# Designing a nanobody against a Rhodobacterales CoA-binding domain-containing protein

The target is a CoA-binding domain-containing protein from Rhodobacterales.

Target sequence: MSQTDDALRQILTTTRVIALVGWSPKADRPSHRVAAFLKARGYRVIPVNPGQAGQQALGETVRASLADIFEPVDMIDIFRRSEEVPGVVAEGLAALPHLKTVWMQLGVQSPEAAAAAEARGITVVQNRCPAIEMPRLGL

Starting nanobody, numbered sequentially rather than by an antibody scheme: QLQLVESGGGLVQAGGSLRLSCTASGSTRNMGWFRQGPGKEREFVAYILVSSGSTYYADSVKGRFTISRDNAKNTLYLQMNSLKSEDTAVYYCAARANGPDLRIVWGKGTRVTVSS

All structures and outcomes here are computed rather than measured, and real binding may differ.

## The surface around target Arg63 and Ala67

Would Arg29Lys with Tyr56Thr hurt the binder's grip on the target? Yes, predicted binding is far weaker, so the starting nanobody remains the working design. Lys29 keeps the salt bridge to target Asp68 but loses the hydrogen bond to Ser65. Thr56 trades packing against target Thr61 and Arg63 for a hydrogen bond to Thr61, while binder Tyr47 lets go of target Ile69 and Glu71. Either mutation could be responsible.

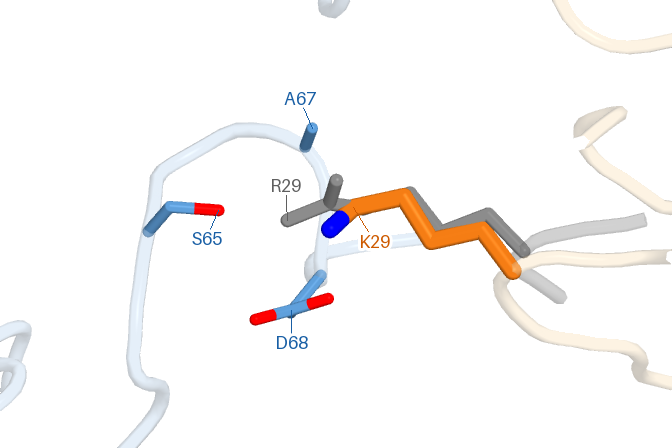
Arg29Lys beside target Ser65, Ala67 and Asp68, with the old side chain gray, the new one orange and target residues blue. Dashes in these pictures mark polar contacts in a single prediction; some don't hold up in repeat predictions, and the text doesn't count them.

Is Tyr56His with Leu102Lys deleterious to binding? No, the pair is predicted to be advantageous, and both mutations enter the working design. His56 hydrogen-bonds to target Arg63, where tyrosine only packed. Lys102 still lies against target Ala67, Ala94 and Ala95 but loses leucine's contact with Glu91, so no new salt bridge explains the gain. Binder Asn30 adds a hydrogen bond to target Asp68, and binder Ile104 leaves target Pro97. Neither mutation can be credited alone.

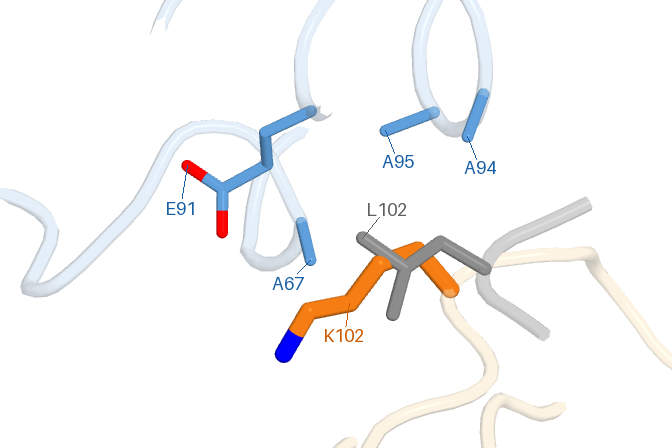
Leu102Lys beside target Ala67, Glu91, Ala94 and Ala95.

## The target loop from Ala67 to Glu71

Is binding diminished in the Arg96Gly candidate? Yes, it is expected to fall sharply. Binder Arg96 hydrogen-bonds to the backbone of target Ala67, Ile69 and Ala95 and rests against Ala67 and Phe70. With glycine, the binder cannot be placed reliably, plausibly because those side-chain contacts vanish and its own loop becomes more flexible.

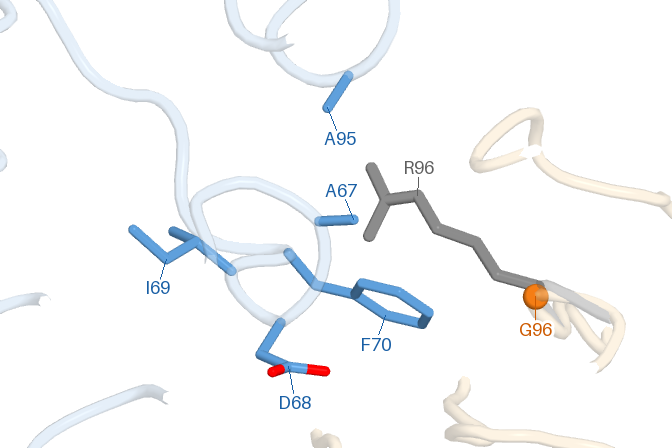
Arg96Gly, laid onto the earlier design's pose, with target Ala67 to Phe70 and Ala95.

Does Asn30Lys weaken the interaction? Yes, the modelled interaction is much weaker. Binder Asn30 hydrogen-bonds to target Asp68 and the Ala67 backbone, and touches Phe70. Lysine might seem a natural partner for Asp68, yet no convincing complex emerges. Its long, charged side chain may fit poorly beside the phenyl ring.

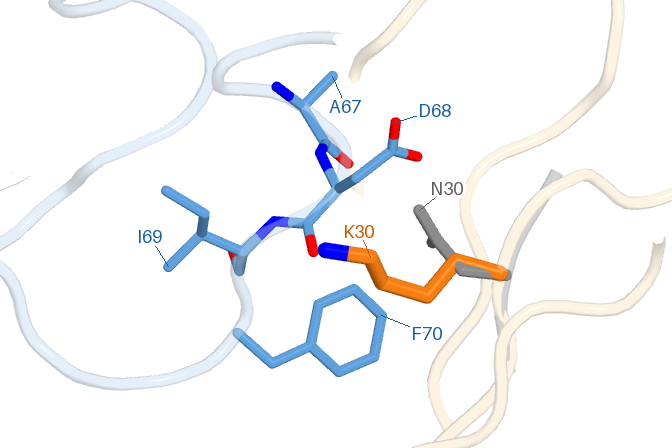
Asn30Lys, laid onto the earlier design's pose, with target Ala67 to Phe70.

True or false: Tyr47Trp with Arg96Gly would cost the binder some of its binding. True, the predicted loss is large, and the binder's position becomes uncertain. Binder Tyr47 hydrogen-bonds to target Arg63, Glu71 and the Asp68 backbone, and lies along Ile69 to Glu71. Tryptophan is bulkier and lacks the hydroxyl, but Arg96Gly is already damaging alone, so we learn little about tryptophan.

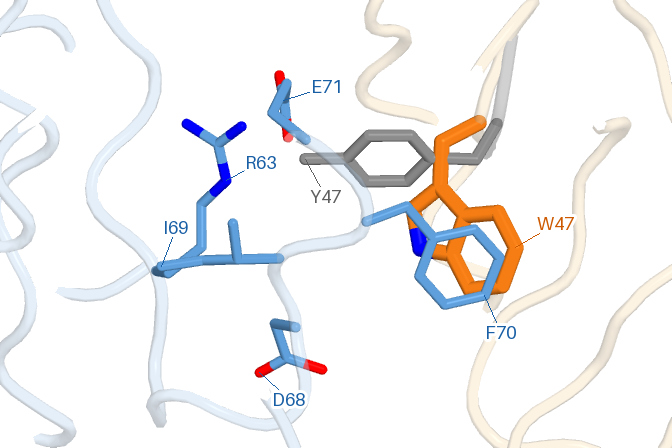
Tyr47Trp, laid onto the earlier design's pose, with target Arg63 and Asp68 to Glu71.

Would Tyr47Ile alone hurt the binder's grip? Yes, the computed grip is far weaker. Of tyrosine's contacts, isoleucine keeps only the packing against target Phe70. New hydrogen bonds, from the binder's Thr55 backbone to target Thr61 and from binder His56 to target Arg44 and Glu60, do not compensate. Position 47 appears to need tyrosine's reach and polar tip as well as a nonpolar surface.

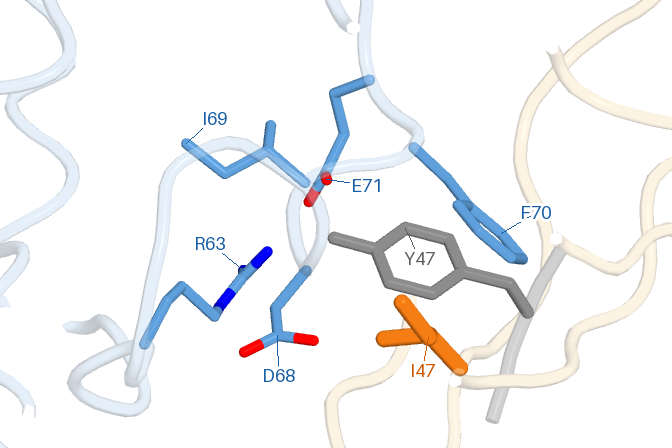
Tyr47Ile with target Arg63 and Asp68 to Glu71.

## Where the target loop meets the helix

Is Arg96Lys with Arg103Tyr deleterious to binding? Yes, severely so in the prediction, which finds no dependable binding arrangement. Binder Arg103 only grazes target Ala94, whereas Arg96 links the target's loop to Ala95 in the helix. That makes position 96 the likelier cause, though this candidate cannot separate them.

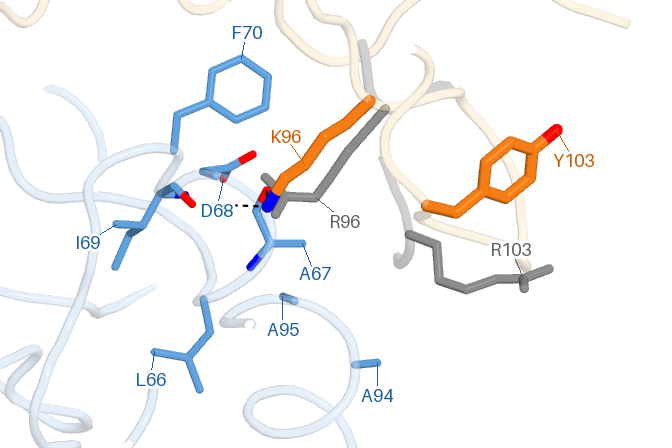
Arg96Lys and Arg103Tyr with target Leu66 to Phe70, Ala94 and Ala95.

Is binding diminished when Arg29Tyr is combined with Lys102Phe? Yes, predicted binding is greatly diminished. Tyr29 touches target Ala67 and hydrogen-bonds to Asp68, but the salt bridge and the bond to Ser65 are gone. Phe102 gains target Glu91 and loses Ala94. Binder Asn30 also loses its bond to the target's Ala67 backbone, and binder Tyr47 its packing against Ile69. Removing the charge beside Asp68 may matter, but neither mutation is isolated.

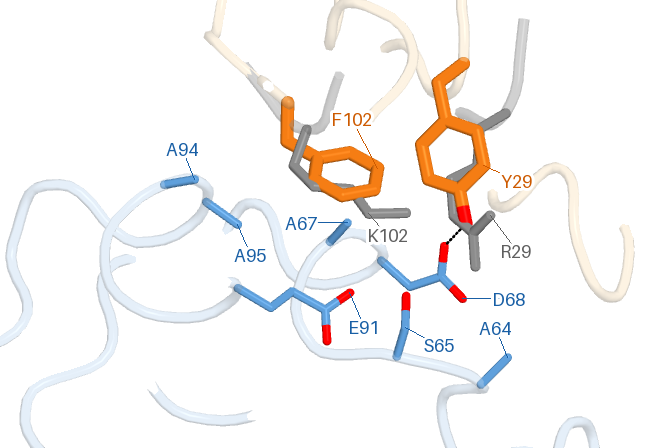
Arg29Tyr and Lys102Phe with target residues including Ser65, Ala67, Asp68, Glu91, Ala94 and Ala95.

Does Ser54Thr with Arg96Ile weaken the interaction? Yes, it is expected to weaken drastically, and the complex cannot be modelled with confidence. Binder Ser54 hardly reaches target Thr61, so suspicion falls on Ile96, whose side chain cannot donate hydrogen bonds to the target backbone as arginine's does.

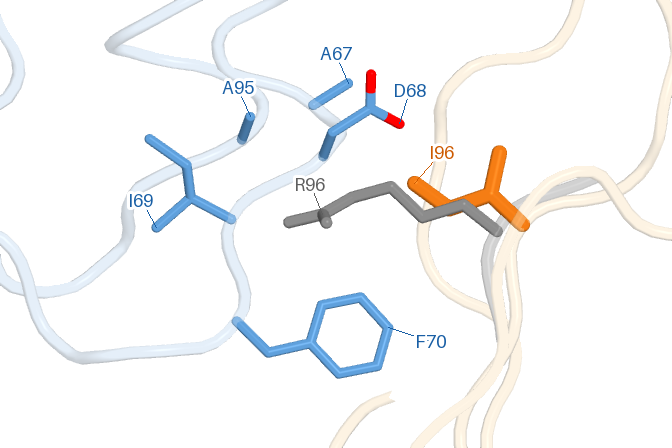
Arg96Ile, laid onto the earlier design's pose, with target Ala67 to Phe70 and Ala95.

True or false: Leu49Gln with Arg96Lys would cost the binder some of its binding. True, much of the predicted binding is lost, along with any trustworthy placement. Binder Leu49 rests against target Asp68, and glutamine makes that position polar. With Arg96 also replaced, the effect of glutamine remains unknown.

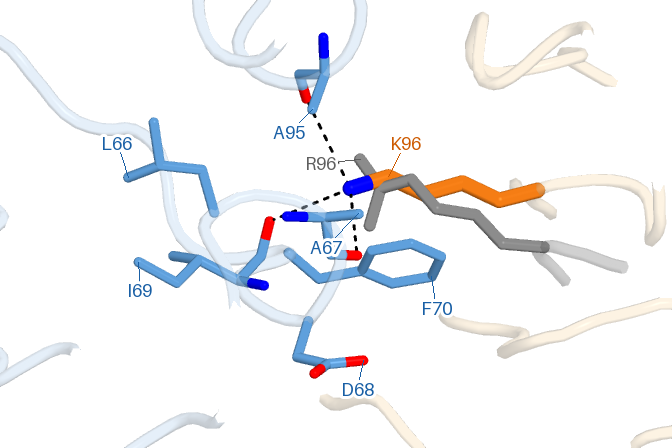
Arg96Lys with target Leu66 to Phe70 and Ala95.

Would Arg96Lys by itself hurt the binder's grip? Yes, the modelled grip is much weaker, again without a reliable complex. Positive charge alone therefore seems insufficient. Arginine's broad, flat guanidinium group can donate hydrogen bonds across a span, here to the backbone of target Ala67, Ile69 and Ala95, which lysine's compact amino group probably cannot cover.

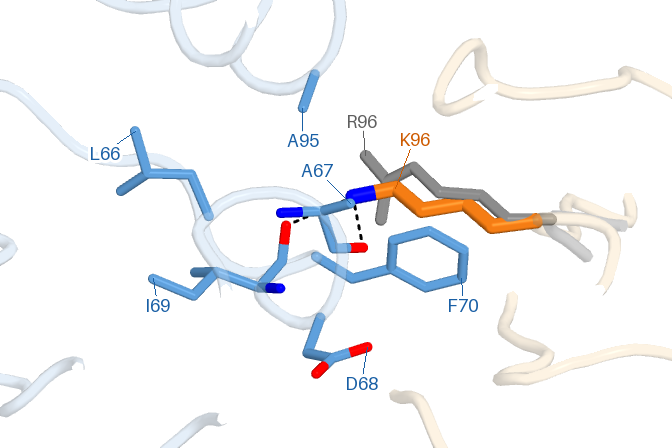
Arg96Lys as a single mutation, with target Leu66 to Phe70 and Ala95.

## Around target Asp68 and Phe70

Is Arg29Asn with Ser54Lys deleterious to binding? Yes, it is predicted to be highly deleterious, leaving the binder's position unresolved. Short, neutral asparagine cannot reproduce arginine's salt bridge to target Asp68 and may not reach Ser65. Lysine also adds bulk and charge where serine just brushes target Thr61, so both could contribute.

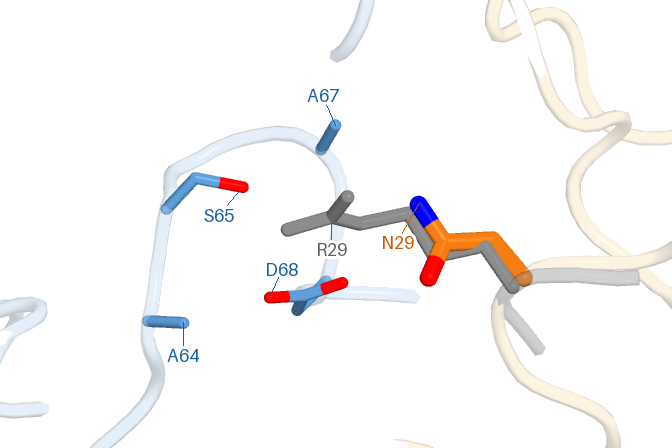
Arg29Asn with target Ala64, Ser65, Ala67 and Asp68.

Is binding diminished in the candidate carrying Asn30Asp and Tyr47Pro? Yes, computed binding drops steeply, and no credible arrangement is found. Aspartate would put a negative charge beside target Asp68, asparagine's hydrogen-bond partner. Proline cannot make tyrosine's bonds to target Arg63 and Glu71 and may distort the binder's backbone. Either could be enough.

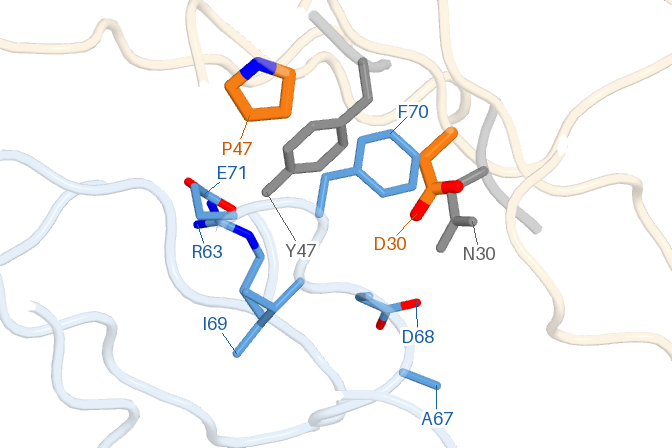
Asn30Asp and Tyr47Pro with target Arg63 and Ala67 to Glu71.

Does Asn30Ile weaken the interaction? No, the predicted interaction tightens, and Ile30 joins His56 and Lys102 in the working design. It gives up asparagine's hydrogen bonds and packs against target Asp68 and Phe70. The binder's own Ala94 now meets target Phe70, and binder Arg96 settles against target Ala95, although the hydrogen bonds from Arg29 to target Ser65 and from Arg96 to the target's Ile69 backbone disappear. Better nonpolar packing around Phe70 seems to outweigh these losses.

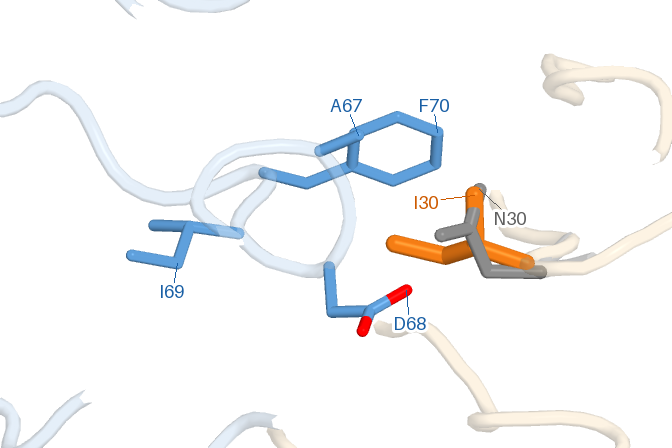
Asn30Ile with target Ala67 to Phe70.

True or false: with Ile30 in place, Tyr47Ile would cost the binder some of its binding. True, the expected loss is again large, and this time the binder has no reliable placement. Tyr47 in the working design hydrogen-bonds to target Arg63 and Glu71 and lies against Phe70 and Glu71. The packing at position 30 apparently cannot substitute for that.

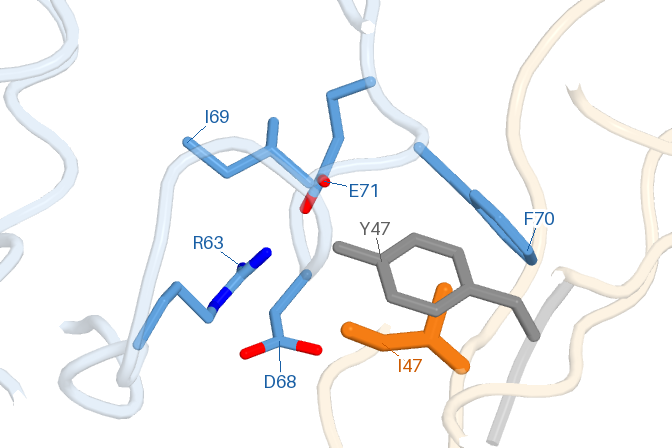
Tyr47Ile beside target Arg63 and Asp68 to Glu71.

Would Ile30Gln hurt the binder's grip? Yes, predicted binding is far weaker, so Ile30 stays. Glutamine also packs against target Asp68 and Phe70, and hydrogen bonds even return from binder His56 to target Arg63 and from binder Arg96 to the target's Ile69 backbone. The contacts do not explain this result, though burying a flexible polar side chain beside Phe70 may be costly.

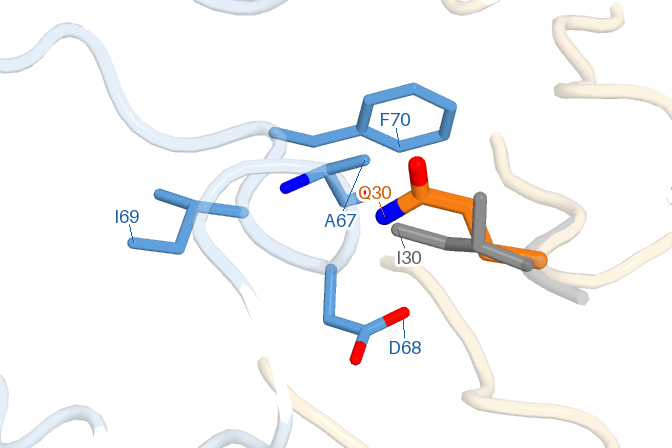
Ile30Gln with target Ala67 to Phe70.

## The interface as a whole

The best design carries Asn30Ile, Tyr56His and Leu102Lys. It is predicted to bind far better than the starting nanobody, with a confidently modelled interface.

Final sequence: QLQLVESGGGLVQAGGSLRLSCTASGSTRIMGWFRQGPGKEREFVAYILVSSGSTHYADSVKGRFTISRDNAKNTLYLQMNSLKSEDTAVYYCAARANGPDKRIVWGKGTRVTVSS

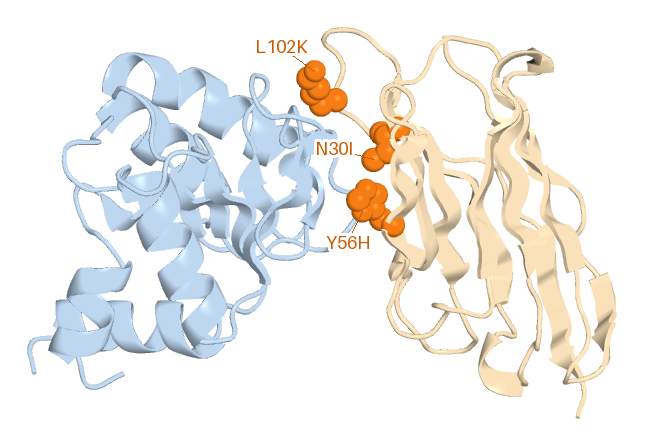
The final complex, with the target pale blue, the binder pale orange and the side chains that differ from the start as orange spheres.

What does this target want from a binder? The predictions favor a nonpolar enclosure for target Phe70, supplied by binder Ile30, Phe34, Phe44, Tyr47, Ala94 and Ile104, with Arg96 alongside. Within it, they favor arginine at 96 to bond with the backbone of target Ala67 and Ala95, tyrosine at 47 to reach target Arg63 and Glu71, and a compact hydrophobic residue such as isoleucine at 30.

Binder Arg29 and Leu49 appear to suit target Asp68, though each is changed only alongside another mutation. His56 and Lys102 are favored as a pair, yet neither is among the final design's main contacts.

The predictions argue against glycine or even lysine at binder position 96, isoleucine at 47, and long polar side chains such as lysine or glutamine at 30.